# Mutating a minibinder against a GyrI-like protein

The target is a GyrI-like domain-containing protein from Methanobrevibacter.

Target sequence: MDMEIKEKIIPENLVALLEYSGDGLNNTLFELFEWAKESKVKIQGAPFSVFKNFNSEKEVHYCGVSIRGDDLKVPDCISIKSFSKHLVLSSIHVGSHDSAYKTYDEIVEYAGENNYTVLDTSYLVFFNNPLYTDKDHLISDVQVNVLKD

Starting minibinder: QSSFSEEEVKSLLKEYKEEPEQFKKAFKAAVKEAKEEGLSVEEIVELLKVAFFFSEAQSEAIRKYLKEQ

Structure prediction before any mutation:
Amino acid sequence: MDMEIKEKIIPENLVALLEYSGDGLNNTLFELFEWAKESKVKIQGAPFSVFKNFNSEKEVHYCGVSIRGDDLKVPDCISIKSFSKHLVLSSIHVGSHDSAYKTYDEIVEYAGENNYTVLDTSYLVFFNNPLYTDKDHLISDVQVNVLKD
Amino acid sequence: QSSFSEEEVKSLLKEYKEEPEQFKKAFKAAVKEAKEEGLSVEEIVELLKVAFFFSEAQSEAIRKYLKEQ
């Protein structure tokens, strides 16, 4: 089957977030990782984008990473937040991030057919680095925050 | 040996909650391609680290595996 949608529980995690807009994702990923390197912050897992209303082109976006550490000193542009344990519907997207909305839309349709309530927050988790990967070979996880009815 | 076993890939990528088959394929292909281009172990480790967002711990595990080949 071309598409597989999986239910995943994401545990509570501490995240560092950096705002971006438009075409700013690659620069923002670079800045976030440079900050972590210079600050000796431990990154845990793949970076991601966070969306309110996934398909809105006008929304401000955040690039983030899960981190470990205490007493962190961060520049004003980086926010540290604790994400609660949450439930997502997940599907792997292969290809340009510009086409990820198709995967998102399929997840929302699945949710409506399977007794989930779709929440407004979603994530695009990057398994490989868009700075070093041709768009056709990008691998990401589209995660839509849900409640199980 | 130029390819990782499924168990080795899973161990190296333990920080991901589920490791999609597409990701495992991309990882194995990158290693194979880098070796075919004649990259040193250190060059391969650095390429994988930046390409796949590996931690220092994961990078060290990859380095040790490649040096034992």

All structures and binding changes here are computational predictions, not measurements.

## Helix 3 and the residues facing target F127

Trial 1 applies E15D+F52M to the starting design, the first parent. Binder E15, in helix 1, grazes target G45, while F52, in helix 3, rests against target N128. The variant will presumably show binding on par with the parent's, according to the prediction, and is not kept. D15 has no lasting contact, and M52 only brushes target F127 and N128, suggesting that position 52 can do without an aromatic ring.

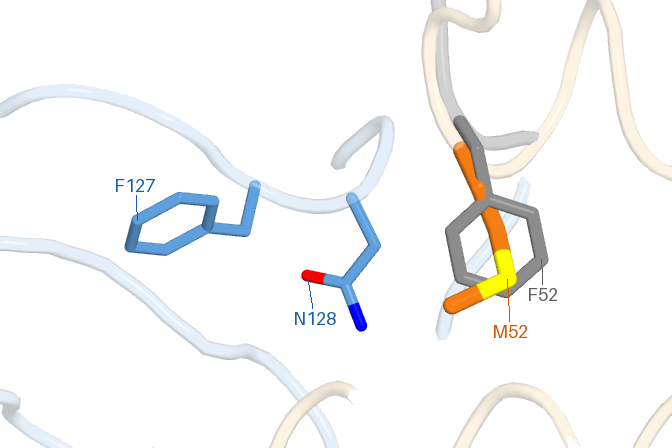
F52M beside target F127 and N128, with the old side chain gray, the new one orange and target residues blue. Only one of the repeated predictions is pictured each time, with dashes for its possible hydrogen bonds; the text follows the consensus of the predictions, so the two can differ.

Trial 2 tests F23L+F52P. Binder F23, in helix 2, lies against target F127, and F52 against target N128. It seems from the model that this variant binds far less strongly than the parent. No reliable bound arrangement emerges. Proline lacks a backbone amide hydrogen and may distort helix 3, but losing the ring at position 23 could also contribute.

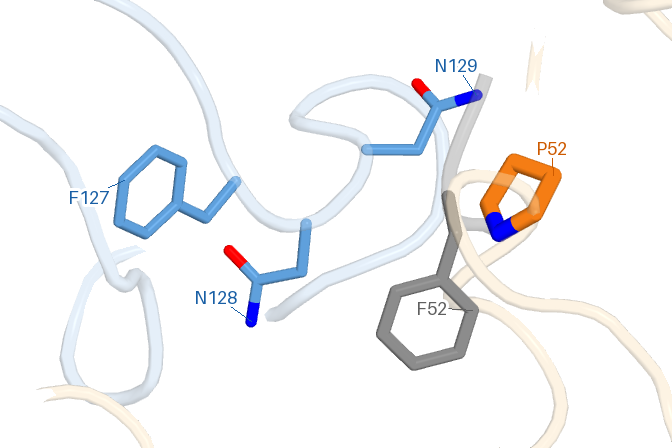
F52P with target F127, N128 and N129.

Trial 3 combines P20V+A51L. Binder P20, in a loop, touches target I92 and F127, while A51, in helix 3, shares a backbone-to-backbone hydrogen bond with target N129. The predicted effect on affinity is beneficial, and the variant becomes the parent. V20 and L51 keep the same partners, although the binder shifts on the target. A less constrained loop or a bulkier helix residue may improve the fit, but neither mutation can be credited alone.

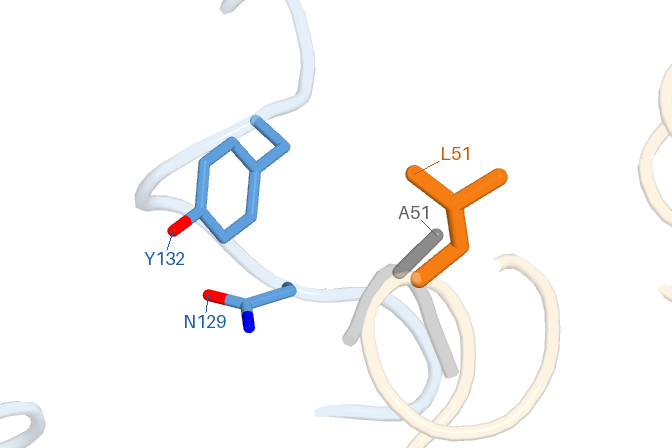
A51L near target N129 and Y132.

Trial 4 makes V50A+F52L in helix 3. Binder V50 forms a backbone hydrogen bond to target N129 and leans on target Y132, while F52 meets target N128. This variant will presumably bind much more weakly than the parent, the model suggests. It cannot be placed on the target with confidence. Alanine may be too short to cover the tyrosine, and branched leucine may fit position 52 less well than flexible methionine.

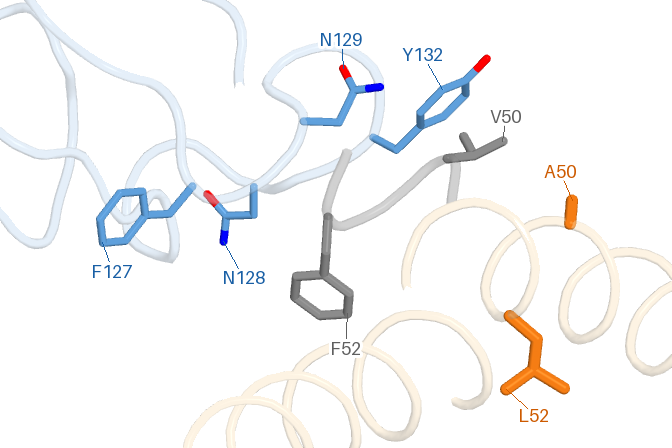
V50A+F52L overlaid on the parent's pose, with target F127, N128, N129 and Y132.

Trial 5 introduces K17Q+V50L. Binder K17, in a loop, contacts target F127, and V50 engages target N129 and Y132. It seems that the modelled variant binds about as strongly as the parent, which stays in place. Q17 loses steady contact, whereas L50 preserves both the hydrogen bond and the packing. Position 50 apparently has room for a larger aliphatic side chain against the tyrosine ring.

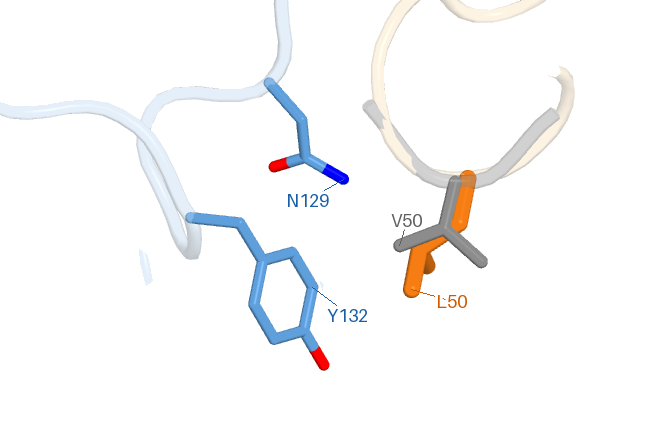
V50L beside target N129 and Y132.

## The end of helix 3 and the start of helix 2

Trial 6 pairs Q22A+F53N. Binder Q22, in helix 2, touches target V94, while F53, just past helix 3, nestles among target F33, P47, F126, N128, N129 and P130. The computed effect on affinity is strongly detrimental. The variant has no dependable pose. A small polar amide is probably a poor substitute for a phenyl ring among aromatic residues and prolines, though this trial does not separate the mutations.

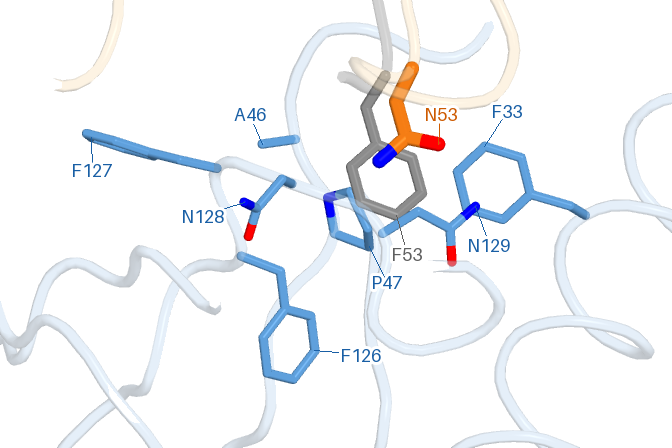
F53N overlaid on the parent's pose, with target residues including F33, P47 and F126.

Trial 7 tests L51V+F52N. The backbone of binder L51 bonds to that of target N129, and F52 sits against target N128. The variant will presumably show far weaker binding than the parent, going by the model. Its placement is too uncertain to read contacts from. Valine and asparagine both favor helices less than the residues they replace, so they may unsettle the backbone that meets target N129.

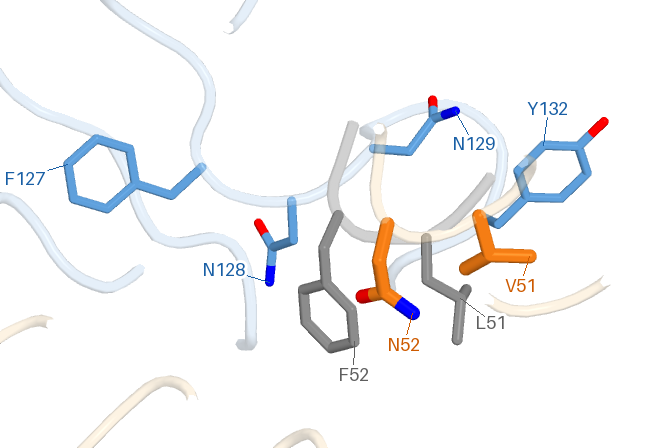
L51V+F52N overlaid on the parent's pose, with target F127, N128, N129 and Y132.

Trial 8 makes Q22M+F53H, changing the binder's contact with target V94 and the ring seated among target F33, P47 and F126. It seems from the prediction that this variant binds much less strongly than the parent. No convincing complex forms in the model. Histidine is aromatic but smaller and more polar than phenylalanine, so a ring alone may not satisfy this pocket. Q22M could share the responsibility.

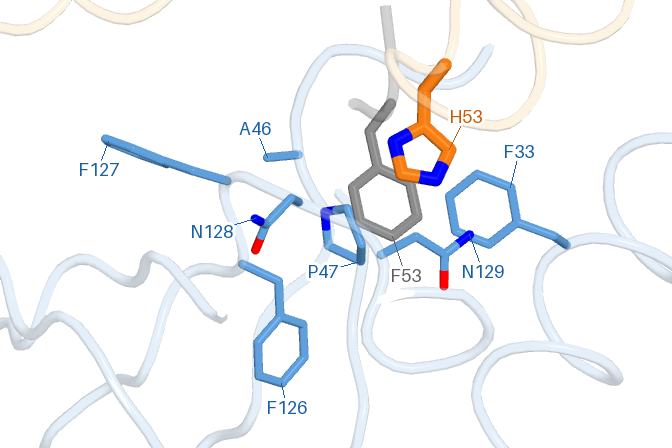
F53H overlaid on the parent's pose, near target F33, A46, P47 and F126.

## Helix 2, the residues leading into it and the F53 pocket

Trial 9 introduces Y16F+A26Q. Binder Y16, in helix 1, lies against target F127, and A26, in helix 2, just reaches target I139. The expected effect on affinity is beneficial, and both mutations are carried forward. The pose shifts: F16 touches target I92 as well as F127, and binder F23 picks up target I139. Q26 hydrogen-bonds to target N128 and to the backbone of target H137. Removing a hydroxyl may suit the nonpolar patch, while glutamine reaches polar partners that alanine cannot. Either or both could account for the gain.

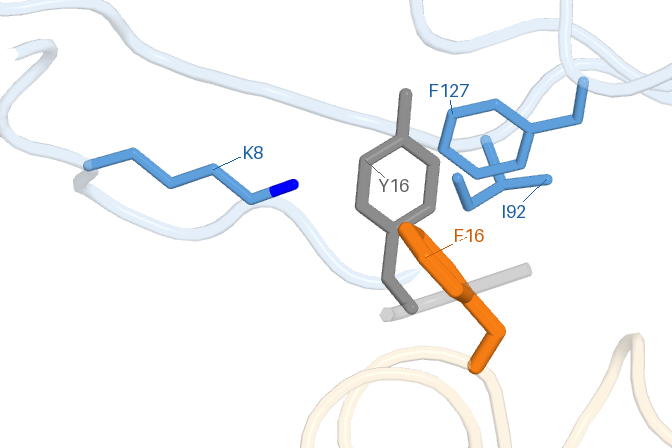
Y16F with target K8, I92 and F127, the old binder overlaid on the new pose.

Trial 10 makes the single mutation E18I, at a binder loop position with no lasting target contact. The variant will presumably show stronger binding than the parent, as modelled, and it becomes the new parent. I18 has no steady partner either, and binder F16 loses its contact with target F127. The contacts do not explain the gain, though altered loop preferences are one possibility.

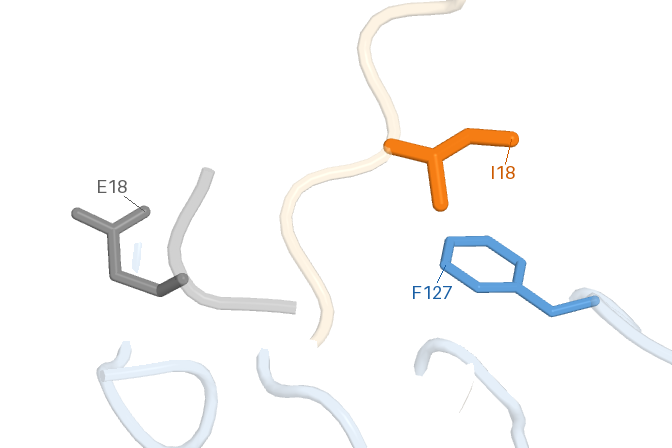
E18I with target F127, the old binder overlaid on the new pose.

Trial 11 combines Q22W+F53A. Binder Q22 now touches target V94 and I139, and F53 still occupies the pocket around target F33, P47 and F126. It seems that the modelled variant binds far less strongly than the parent. No trustworthy pose is found. Alanine would leave the pocket largely empty, and tryptophan might crowd position 22. Each F53 replacement so far comes with a Q22 mutation, so the ring's importance remains an inference.

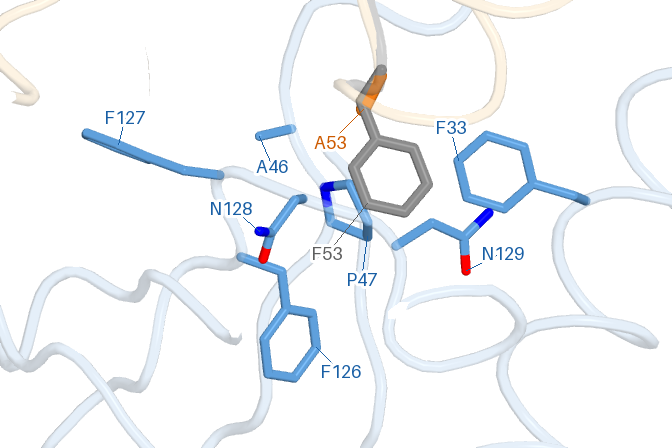
F53A overlaid on the parent's pose, with target residues including F33, P47 and F126.

Trial 12 tests E21H+F23L in helix 2. Binder E21 skims target D2, and F23 presses against target F127 and I139. The predicted effect on affinity is detrimental. H21 makes no persistent contact, while L23 retains both partners. Leucine may cover them less fully than a flat ring does, although E21H could also play a part.

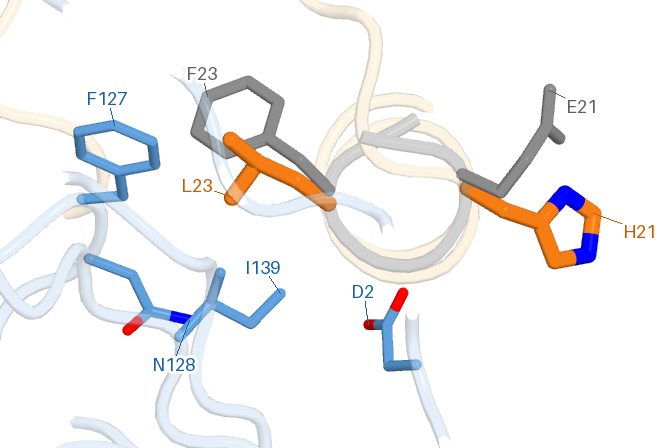
E21H+F23L with target D2, F127, N128 and I139.

Trial 13 makes F23V alone, replacing the same ring against target F127 and I139. By the model's estimate, the variant will presumably show much weaker binding than the parent. V23 still touches target I139 but no longer reaches F127. Hydrophobicity alone appears insufficient here: the side chain probably needs enough length to span both residues, as leucine and phenylalanine do.

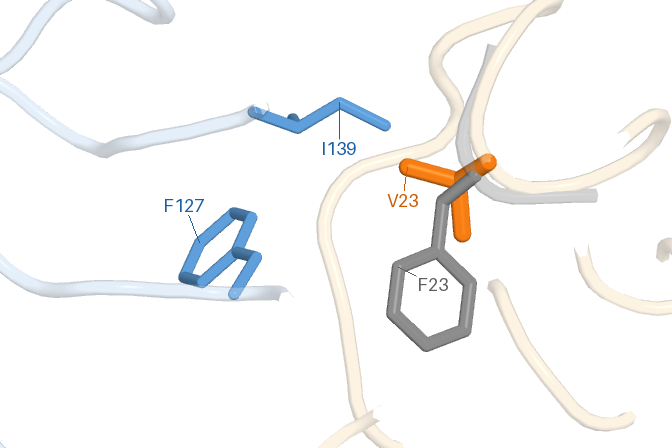
F23V beside target F127 and I139.

## The interface rim and outlying positions

Trial 14 pairs S11A+Y65F, in binder helices 1 and 4, where neither residue steadily touches the target. It seems from the computation that the variant binds more strongly than the parent, and both mutations are kept. A11 and F65 also stay out of the interface, so contacts offer no explanation. Alanine's helix preference or better internal packing by phenylalanine might stabilize the fold.

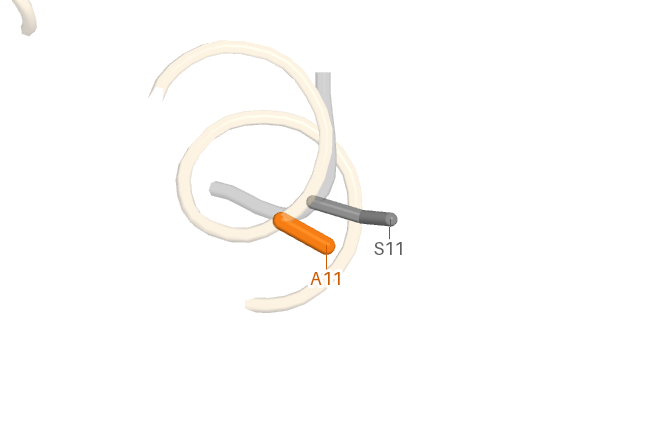
S11A, with no target residue near enough to draw.

Trial 15 introduces V20H+K28R. Binder V20 rests on target I92, while K28, in helix 2, has no regular target partner. The computed effect on affinity is detrimental. H20 still meets target I92, and R28 gains no steady contact. Position 20 is the likelier cause because it lies in the interface, but the pair cannot establish that.

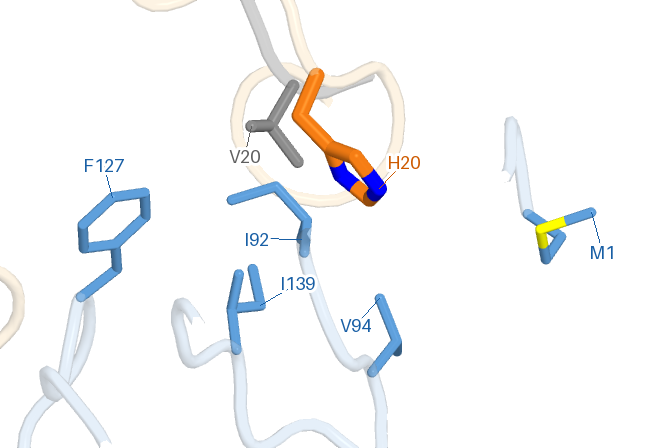
V20H with target M1, I92, V94, F127 and I139.

Trial 16 isolates V20H, again replacing the valine against target I92. This variant will presumably show weaker binding than the parent, on the model's reading. H20 keeps the contact, yet the mutation is enough to lower predicted affinity without K28R. A polar imidazole probably complements the target's isoleucine less well than a compact hydrocarbon side chain.

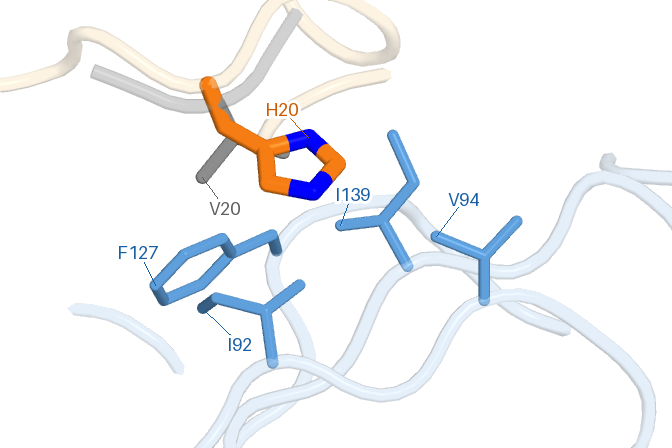
V20H with target I92, V94, F127 and I139.

Trial 17 makes I18M+Q69N, in the binder's first loop and at its C-terminus, neither in steady contact with the target. It seems that the modelled variant binds less strongly than the parent. The new residues also lack lasting contacts, although binder K17 now touches target F127 and binder E19 forms a salt bridge with target K6. These additions do not explain the decline, and they show that extra contacts need not improve a prediction.

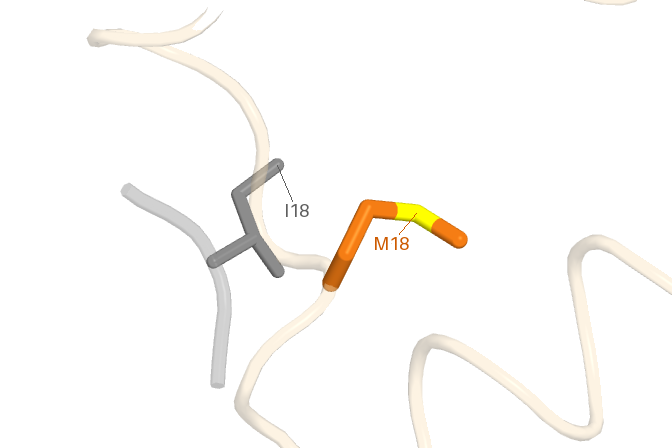
I18M, with no target residue close enough to show.

Trial 18 tests Q22A+A34L in helix 2. Binder Q22 contacts target V94 and I139, while A34 has no consistent target contact. No effect on affinity is expected, and the parent is retained. A22 keeps both partners, L34 finds none, and binder Q26 adds packing against target H137. Glutamine thus looks dispensable at position 22, which points to F53N as the main liability in trial 6, albeit on an earlier parent.

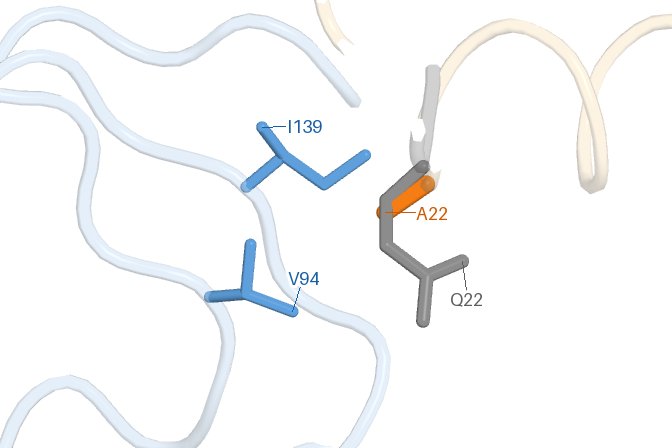
Q22A beside target V94 and I139.

## The interface as a whole

The best design comes from trial 14 and carries S11A+Y16F+E18I+P20V+A26Q+A51L+Y65F. It is predicted to bind far more strongly than the starting design, through a confidently modelled interface.

Final sequence: QSSFSEEEVKALLKEFKIEVEQFKKQFKAAVKEAKEEGLSVEEIVELLKVLFFFSEAQSEAIRKFLKEQ

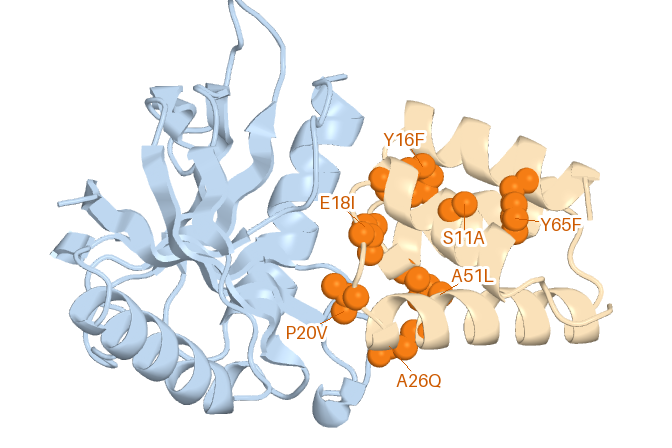
The final complex, with the target pale blue, the binder pale orange and side chains that differ from the start as orange spheres.

The predictions favor phenylalanine at binder position 53, in the pocket formed by target F33, A46, P47, F126 and N128 to P130, and at position 23, spanning target F127 and I139. They also favor an intact helix 3, where positions 50 and 51 make backbone hydrogen bonds to target N129. Valine or leucine suits position 50 against target Y132, leucine suits 51, and phenylalanine suits 52 against target N128, with methionine apparently tolerated.

Elsewhere, they favor a compact nonpolar residue such as valine at binder position 20, against target I92. Glutamine at 26, which bonds to target N128 and H137, is favored in combination with phenylalanine at 16, while position 22 accepts glutamine or alanine. Binder I18 and the A11 and F65 pair help without steadily touching the target.

The predictions disfavor histidine at binder position 20 and a short side chain at 23. On the less direct evidence of paired mutations, they also argue against small or polar residues at 53, and against combinations that shrink position 50 or put poor helix formers at 51 and 52.